An antibody Fv against a SWIB domain-containing protein from Rhodosorus marinus

The starting design was an antibody Fv set against a SWIB domain-containing protein from Rhodosorus marinus, with its heavy chain mainly on a target loop and its light chain mainly on the neighboring helices. All structures and binding effects described here, however plausible, were computed and not measured.

Target sequence, possibly a single domain of the protein: MNSVLSKVSRVASPAYSGHVRNLARGADKSGSAFYKTYELKPEMASFLGQSSMTSQAALKALYDYINANGLRSGKTITCDSKLKAISGKTEMTPPDVMKMMWQNLVR

Starting design, numbered sequentially along each chain: VH: DVQLQESGPGLVKPSQSLSLTCSVTGYSITSKYDWNWIRQFPGNKLEWMGYISNKGKTDYNPSLKNRVSITRDTSKNQFFLKLNSVTAEDTARYYCTRSGFFIDYWGQGTLVTVSA VL: DIVMTQSQKFMSTSVGDRVSITCKASQNIFILVAWYQQKPGQSPKLLIYSASLRHTGVPDRFTGSGSGTDFTLTINNMKSEDLADYFCQQSYDNLSTFGAGTKLELK

Predicted complex (target, then binder):
């Protein structure tokens, strides 16, 4: 198990306290908006060990965790107890991991 | 370092079966990754043919229907491609690859020509 | 099947140029795209995964961007060793598919 994650200490912008979703990811041609820092919801923050991350860093940390713990075979991810607690699923696909990441950002 | 090497006949007659071997060094095929066959046609088009996972589960490109099978020998750290009922349209360079979420290692590829 | 379209088959370029190669997916695949480089006589090799993450050992002059359906591989300060075919690949679906490739050529 890889217990060490990349530590990026960033204060998330308080642009919204309301839970308004923003789907502007498709407009990022250079990667700059993809590097926007988000606060993580409490359960994901506890899981990843950080209170805020870029969405790219969060996705990478999830993929690294899945690979390090041998949870993927083909396109099927078999959730361990930690991932099940966050995703609510016993199995995920790569789109499910992406969806879980987006659902756990404060946007 | 992880290395993959394809081997097998370079010439196969139409209607026969194509059989290739991928020999893997530096990593166990039973560990954490999937083991794929991918072919590249004249004109550079790439086609994923299928994989055998670290757990021995297989999945195949539906366009190859029941012509393709992928097997392995874990004691030799090898996996195999069999493609039945070949035609000239199966002439291609065949690669074995390793993938997690994306393909991170490719073999050198082996040219297979289907000709009478 | 998810169709990956690289609209330019050939691109003429010069050493030192900034080159952008595009890839369009037939449906939303989020950021689940990879880019591969294939030099003449060689097998493909991974450059970029998850739309914008560089694989180990890839020079930082290679950058990836995009999400949804539109993706771009950019080579800054083009070098002669970058003359190759470039392929995009989606890994959203279990049936993995590739673009037809873009060949970079010297002017």
């Amino acid at each position: 198990m890889n217990s060490v994650l990349s530590k990026v200490s960033r204060v998330a912008s308080p642009a919204y306290s309301g839970h308004v979703r923003n789907l502007a990811r498709g407009a990022d041609k250079s990667g700059s908006a993809f590097y926007k820092t988000y606060e993580l919801k409490p359960e994901m923050a506890s899981f990843l060990g950080q209170s805020s991350m870029t969405s790219q860093a969060a996705l990478k940390a999830l993929y690294d965790y899945i690979n390090a713990n041998g949870l993927r075979s083909g396109k099927t991810i078999t959730c361990d107890s930690k991932l099940k607690a966050i995703s609510g699923k016993t199995e995920m696909t790569p789109p499910d991991v992406m969806k879980m990441m987006w659902q756990n950002l404060v946007r | 370092d992880v290395q993959l090497q394809e081997s097998g006949p370079g010439l196969v007659k139409p209607s026969q079966s194509l059989s290739l071997t991928c020999s893997v060094t530096g990593y166990s095929i039973t560990s954490k990754y999937d083991w794929n066959w991918i072919r590249q046609f004249p004109g550079n088009k790439l086609e994923w043919m299928g994989y055998i996972s670290n757990k021995g589960k297989t999945d195949y490109n539906p366009s190859l229907k029941n012509r393709v099978s992928i097997t392995r020998d874990t004691s030799k750290n090898q996996f195999f491609l069999k493609l039945n009922s070949v035609t000239a349209e199966d002439t291609a360079r065949y690669y074995c690859t390793r993938s997690g979420f994306f393909i991170d290692y490719w073999g050198q590829g082996t040219l297979v020509t289907v000709s009478a | 099947d998810i169709v990956m379209t690289q609209s330019q088959k050939f691109m003429s370029t010069s050493v030192g140029d900034r080159v952008s190669i595009t890839c369009k997916a037939s449906q939303n695949i989020f950021i689940l795209v990879a880019w591969y480089q294939q030099k003449p006589g060689q097998s493909p090799k991974l450059l970029i995964y998850s739309a914008s993450l560089r694989h180990t050992g890839v020079p930082d002059r290679f950058t990836g961007s995009g999400s949804g359906t539109d993706f771009t591989l950019t080579i800054n300060n083009m070098k002669s060793e970058d003359l190759a075919d470039y392929f995009c690949q989606q890994s959203y679906d279990n049936l993995s598919t590739f673009g037809a490739g873009t060949k970079l050529e010297l002017k």

Heavy-chain K32, D34, Y51, S53 and N54 gathered around the target loop containing R72, S73 and G74, while heavy-chain F101 lay against target Y63, I66, N67, R72, I77 and P94. Light-chain F30, I31, L32 and Y92 covered a nonpolar patch including target P94, P95 and M98. Light-chain S52 and L53 met the helix bearing target Q56 and K60. Each mutant was compared with the parent sequence, meaning the best design up to that point.

The first mutant, L to Y at light-chain position 53 in CDR-L2, was predicted to bind worse. The leucine had rested against target Q56 and K60. The mutant could not be placed reliably, but the longer, rigid ring may have fitted poorly against that helix.

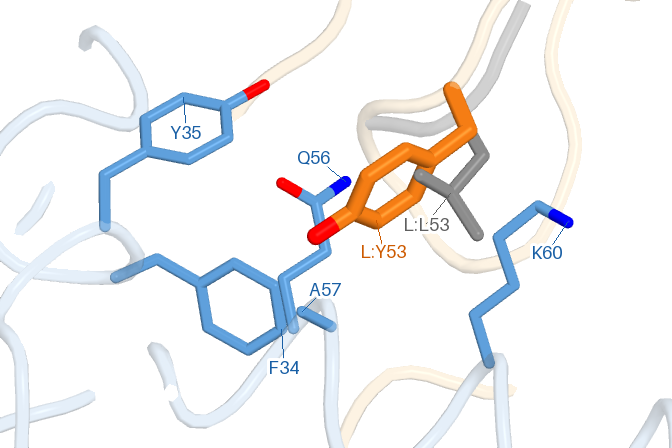
Light-chain L to Y at position 53, overlaid on the parent pose near target Q56 and K60, with the old side chain gray, the new one orange and target residues blue. The close-ups each come from a single predicted structure, whose polar contacts are dashed; a bond that most other predictions lack is treated as absent in the text.

Two heavy-chain replacements, D to L at position 34 and G to N at position 100, made a mutant less likely to bind, by the model. D34 in CDR-H1 had formed a salt bridge with target R72 and a hydrogen bond to the target G74 backbone, while G100 in CDR-H3 only grazed R72. Leucine can make neither polar bond, although the paired change and an uncertain pose left the cause open.

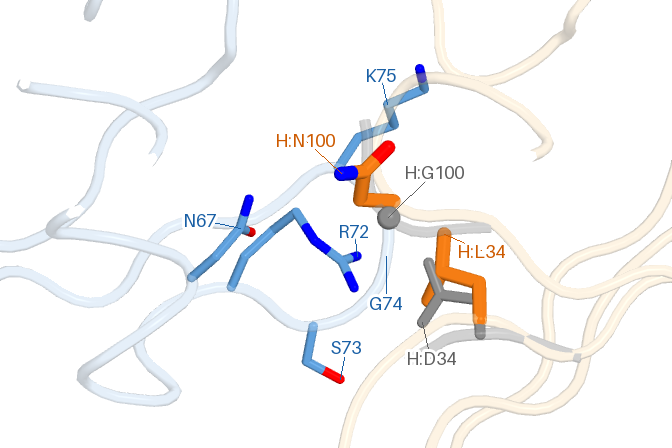
Heavy-chain D to L at position 34 and G to N at position 100, overlaid on the parent pose near target R72 and G74.

With K to N at heavy-chain position 32 in CDR-H1, predicted binding was about the same. The lysine had hydrogen-bonded to the backbone of target A68 and, through its own backbone, to target R72. In a shifted pose, asparagine bonded to the target N67 backbone instead, which suggested that a positive charge was dispensable here. The parent sequence was retained.

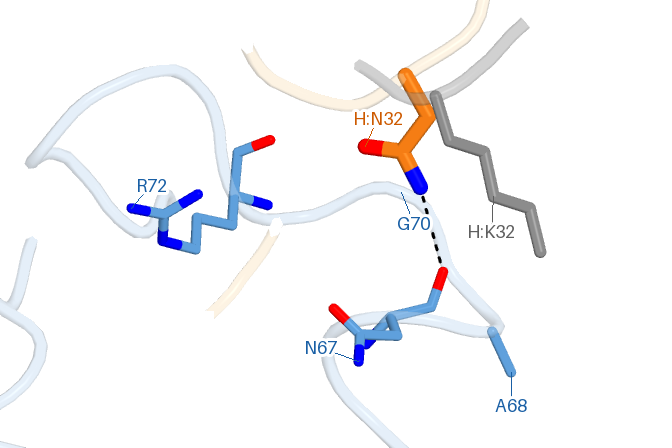
Heavy-chain K to N at position 32, with target N67, A68 and R72.

K to T at the same heavy-chain position was predicted to bind worse. No dependable pose emerged. Threonine is short and branches close to the backbone, so it may have failed to reach the target carbonyls available to lysine and asparagine.

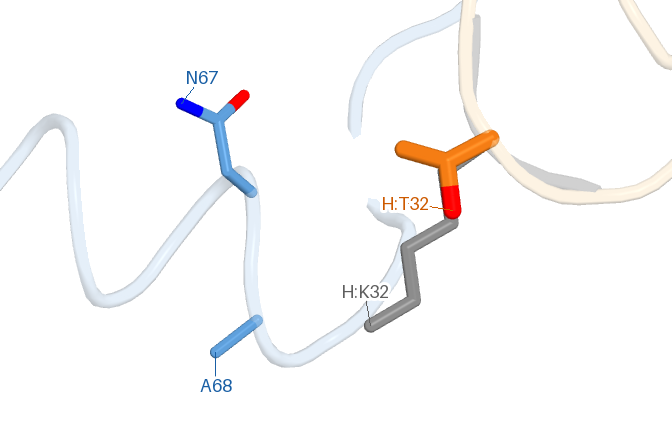
Heavy-chain K to T at position 32, overlaid on the parent pose near target N67 and A68.

Combining K to G at position 32 with G to D at position 100, both heavy-chain replacements, lowered the modelled likelihood of binding. Glycine left no side chain to reach target A68. Aspartate near target R72 might have seemed complementary, but the pose was unresolved and the two effects could not be separated.

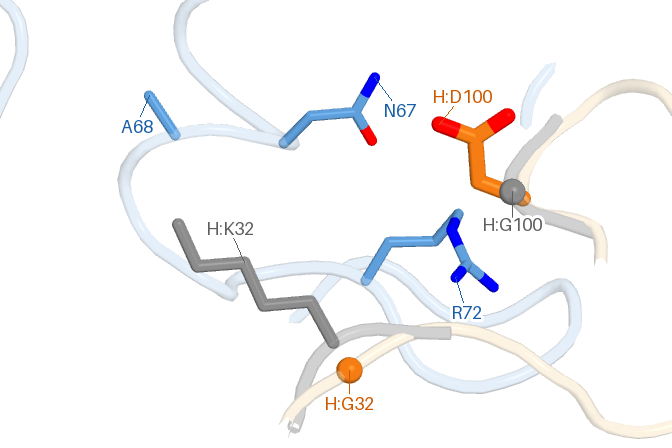
Heavy-chain K to G at position 32 and G to D at position 100, overlaid on the parent pose near target A68 and R72.

The mutant with L to T at light-chain position 32 in CDR-L1 was predicted to bind worse. Leucine had lain against target P94 and P95. The new arrangement was uncertain, but a smaller, more polar side chain would probably cover those nonpolar rings less well.

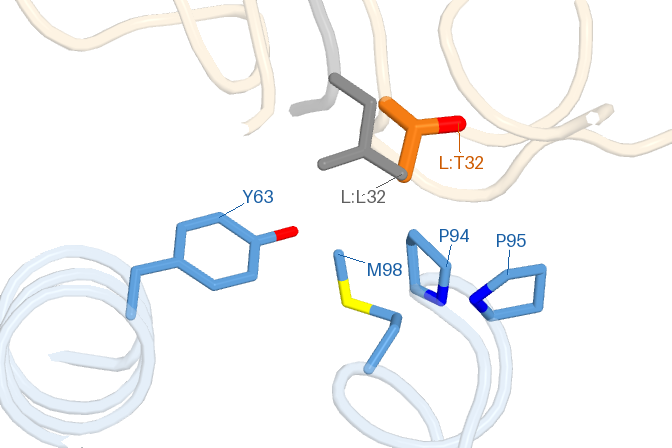
Light-chain L to T at position 32, with target P94 and P95.

G to P at heavy-chain position 100 left the Fv far less likely to bind, by the model, and without a trustworthy pose. The glycine's faint contact with target R72 hardly explained so large an effect. Proline restricts the backbone and may have distorted the loop that presents heavy-chain F101.

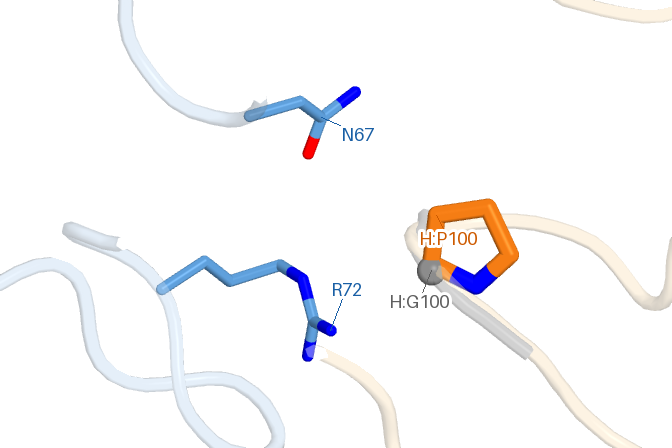
Heavy-chain G to P at position 100, overlaid on the parent pose near target N67 and R72.

For S to R at heavy-chain position 53 in CDR-H2, the prediction was worse binding. Serine had hydrogen-bonded to target S73. Arginine gave no clear pose, and may have been too long for this close approach to an already basic loop.

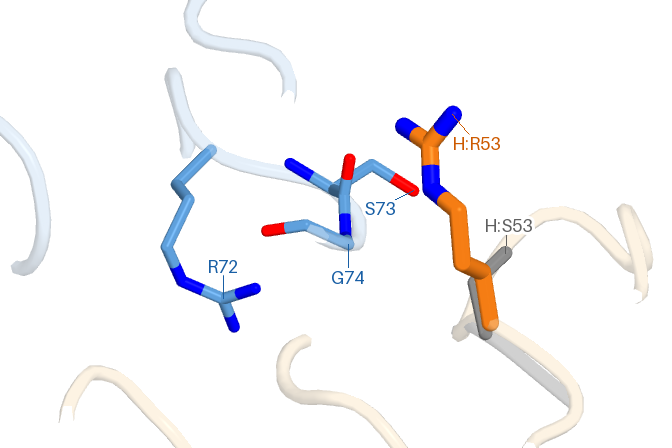
Heavy-chain S to R at position 53, overlaid on the parent pose near target R72, S73 and G74.

A mutant pairing Y to F at heavy-chain position 51 with L to R at light-chain position 32 was predicted to bind far worse. The tyrosine, in CDR-H2, had leaned on target G74, and phenylalanine lacked only its hydroxyl. A charge against target P94 and P95 seemed the harsher change, though no reliable structure confirmed this.

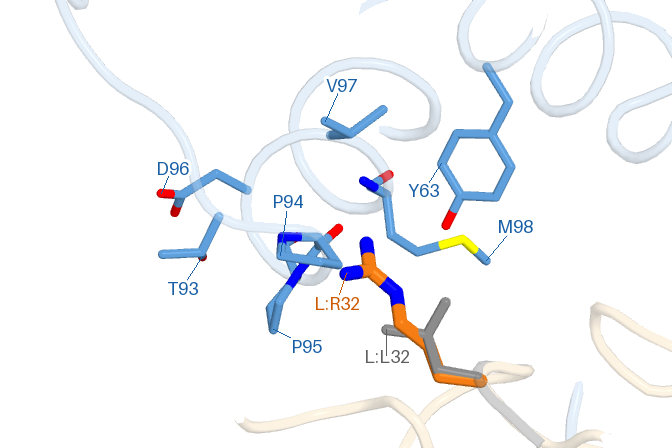
Light-chain L to R at position 32, overlaid on the parent pose near target P94 and P95.

N to M at heavy-chain position 54, together with L to V at light-chain position 32, was less likely to bind, by the model. Methionine gave up the CDR-H2 asparagine's hydrogen bond to target S73, and valine offered less reach toward target P94 and P95. With the pose in doubt, either could have been responsible.

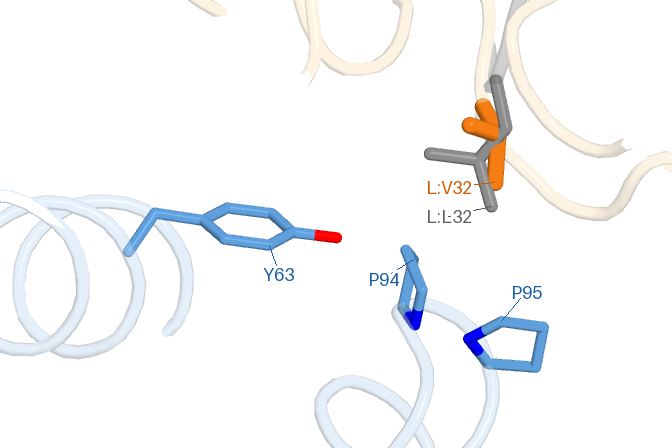
Light-chain L to V at position 32, with target Y63, P94 and P95.

N to V at heavy-chain position 54 left predicted binding essentially unchanged, and the parent sequence stayed. The pose shifted, and valine rested against target S73 where asparagine had bonded to it. That hydrogen bond was apparently replaceable.

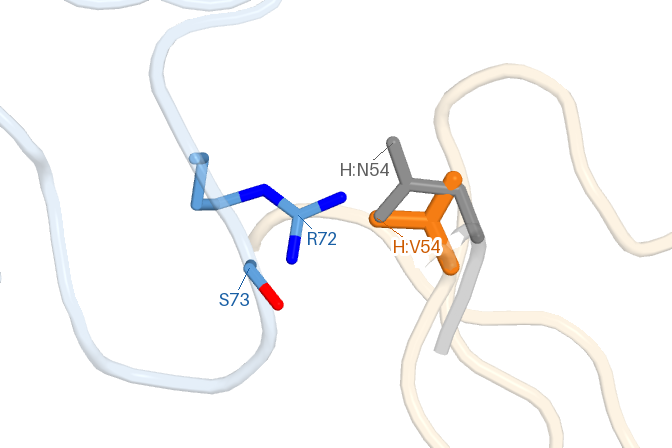
Heavy-chain N to V at position 54, with target R72 and S73.

The mutant with S to A at light-chain position 52 in CDR-L2 was predicted to bind far better, and became the parent sequence. Serine had hydrogen-bonded to target Q56, whereas alanine nestled against target Y35. As the pose shifted, heavy-chain K32 and Y51 gained hydrogen bonds to the backbones of target N67 and K75, respectively, while light-chain I31 left target M98 and light-chain L32 left target P94. An exposed hydrogen bond often gains little over bonding to water, and shedding the hydroxyl may have let the whole Fv settle more favorably.

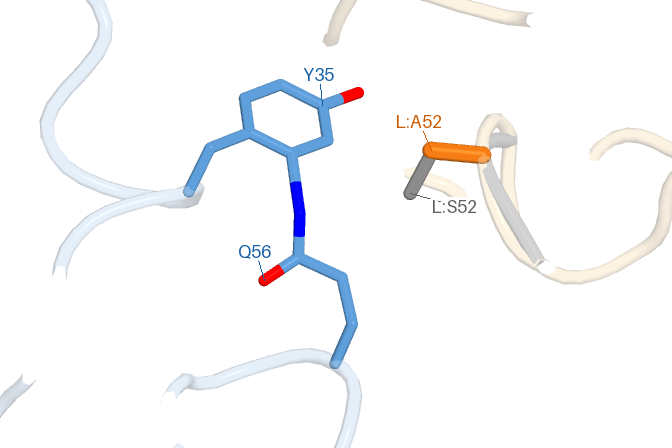
Light-chain S to A at position 52, with target Y35 and Q56 and the old binder overlaid on the new pose.

On this background, S to D at heavy-chain position 53 with F to L at light-chain position 30 was predicted to bind worse. Aspartate kept the bond to target S73, and the CDR-L1 leucine touched target P95 and M98 where phenylalanine had covered M98 and K99. The pose moved and both newly gained heavy-chain hydrogen bonds disappeared, perhaps outweighing some recovered light-chain packing.

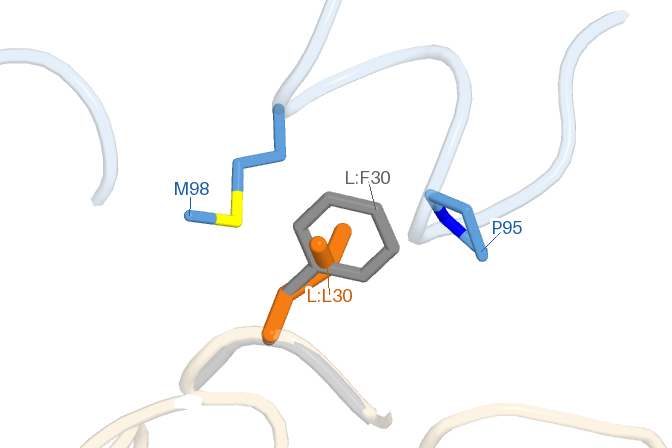
Light-chain F to L at position 30, with target P95 and M98 and the old binder overlaid on the new pose.

Y to W at heavy-chain position 27 and N to D at light-chain position 94 together made the Fv more likely to bind, by the model, and both entered the parent sequence. Position 27 in CDR-H1 had no consistent target contact with either ring. In CDR-L3, aspartate kept asparagine's packing against target K75 and added a hydrogen bond through its own backbone. The pose also shifted, with heavy-chain Y33 bonding to target N67 and heavy-chain K32 releasing target A68. An acid beside lysine was plausibly favorable, but neither replacement could be credited alone.

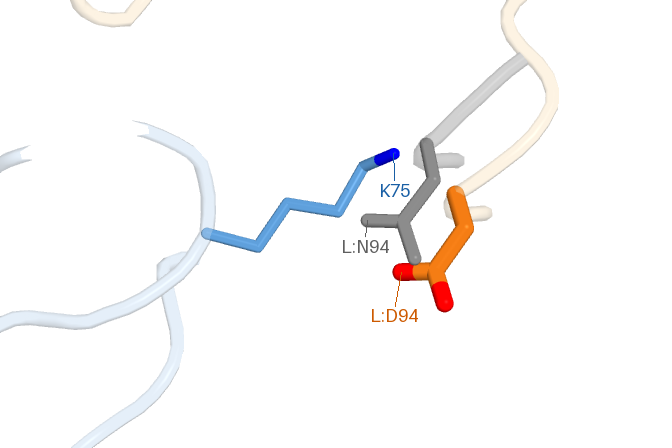
Light-chain N to D at position 94, with target K75.

A mutant carrying heavy-chain D to E at position 34 and K to I at position 55 was predicted to bind far worse, and could not be positioned with confidence. Glutamate's extra length may have upset the bonds to target R72 and G74 despite preserving the charge. The CDR-H2 lysine had lain against target S73, so its loss could also have mattered.

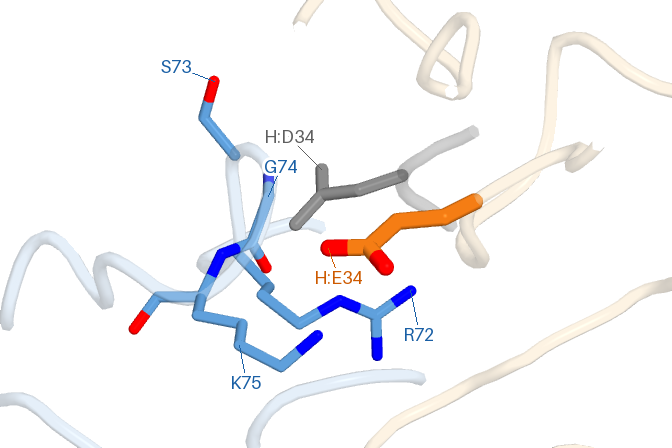
Heavy-chain D to E at position 34, with target R72, S73, G74 and K75.

Taken alone, F to L at light-chain position 30 was less likely to bind, by the model. Leucine again touched target P95 as well as M98, but the shifted pose cost heavy-chain K32 and Y33 their bonds to target N67, even as K32 regained target A68. The broad aromatic ring may have held the Fv in a more favorable orientation.

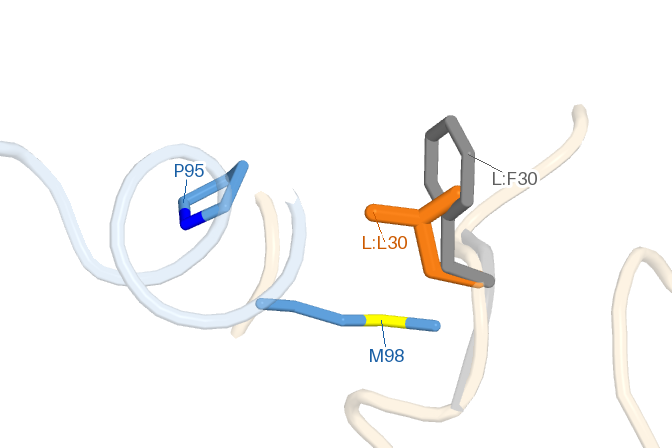
Light-chain F to L at position 30, with target P95 and M98 and the old binder overlaid on the new pose.

By itself, S to D at heavy-chain position 53 was predicted to bind far worse. Aspartate still bonded to target S73, but the pose moved: heavy-chain N54 and K55 lost their contacts with that serine, and heavy-chain Y33 lost its bond to target N67. As with arginine, a larger, charged side chain seemed hard to accommodate here.

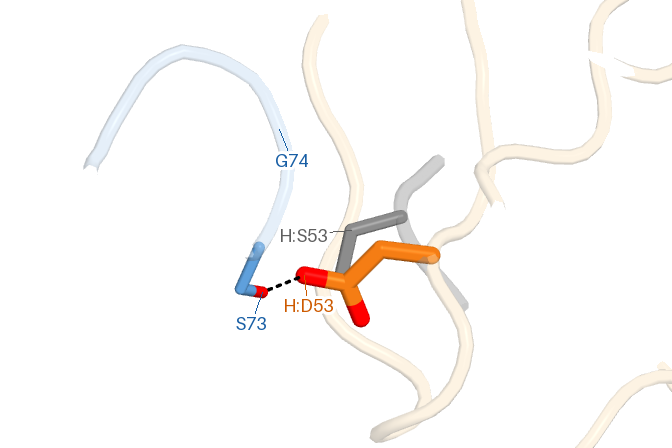
Heavy-chain S to D at position 53, with target S73 and G74.

The light-chain pair I to L at position 31 and L to E at position 53 was far less likely to bind, by the model. The CDR-L1 isoleucine had touched target L59, and L53 had lain along target Q56 and K60. Altered branching or the loss of nonpolar surface could have been responsible, but no credible pose was available to distinguish them.

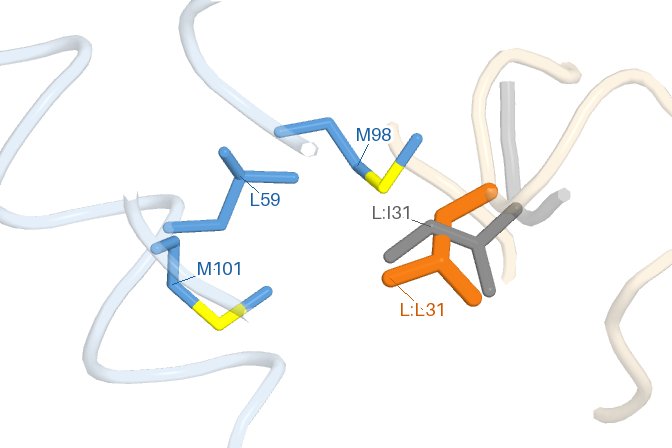
Light-chain I to L at position 31, overlaid on the parent pose near target L59 and M98.

The best design therefore carried light-chain S to A at position 52, light-chain N to D at position 94 and heavy-chain Y to W at position 27. It was predicted to bind far better than the starting design, with moderate confidence in the modelled interface.

Final design: VH: DVQLQESGPGLVKPSQSLSLTCSVTGWSITSKYDWNWIRQFPGNKLEWMGYISNKGKTDYNPSLKNRVSITRDTSKNQFFLKLNSVTAEDTARYYCTRSGFFIDYWGQGTLVTVSA VL: DIVMTQSQKFMSTSVGDRVSITCKASQNIFILVAWYQQKPGQSPKLLIYSAALRHTGVPDRFTGSGSGTDFTLTINNMKSEDLADYFCQQSYDDLSTFGAGTKLELK

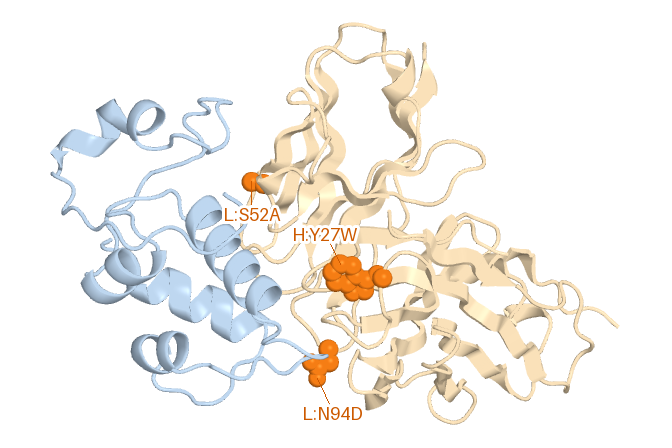
The whole final complex, with the target pale blue, the binder pale orange and the side chains that differ from the start as orange spheres.

At the target's R72 to K75 loop, the predictions favored a closely fitted polar surface: heavy-chain D34 against R72 and G74, a small neutral serine at heavy-chain 53 against S73, and perhaps an acid at light-chain 94 beside K75. Heavy-chain 32 accepted lysine or asparagine, and heavy-chain 54 asparagine or valine. Heavy-chain F101 made broad contact, though it was never varied, and glycine remained the preferred residue just before it.

Across the helices and nearby Y35, the predictions favored nonpolar side chains of the proper size on the light chain: phenylalanine at 30 on target M98, leucine at 32 on P95, leucine at 53 along Q56 and K60 and, most clearly, alanine at 52 against Y35. They disfavored threonine at position 32 of either chain, tyrosine at light-chain 53, proline at heavy-chain 100 and a charge of either sign at heavy-chain 53.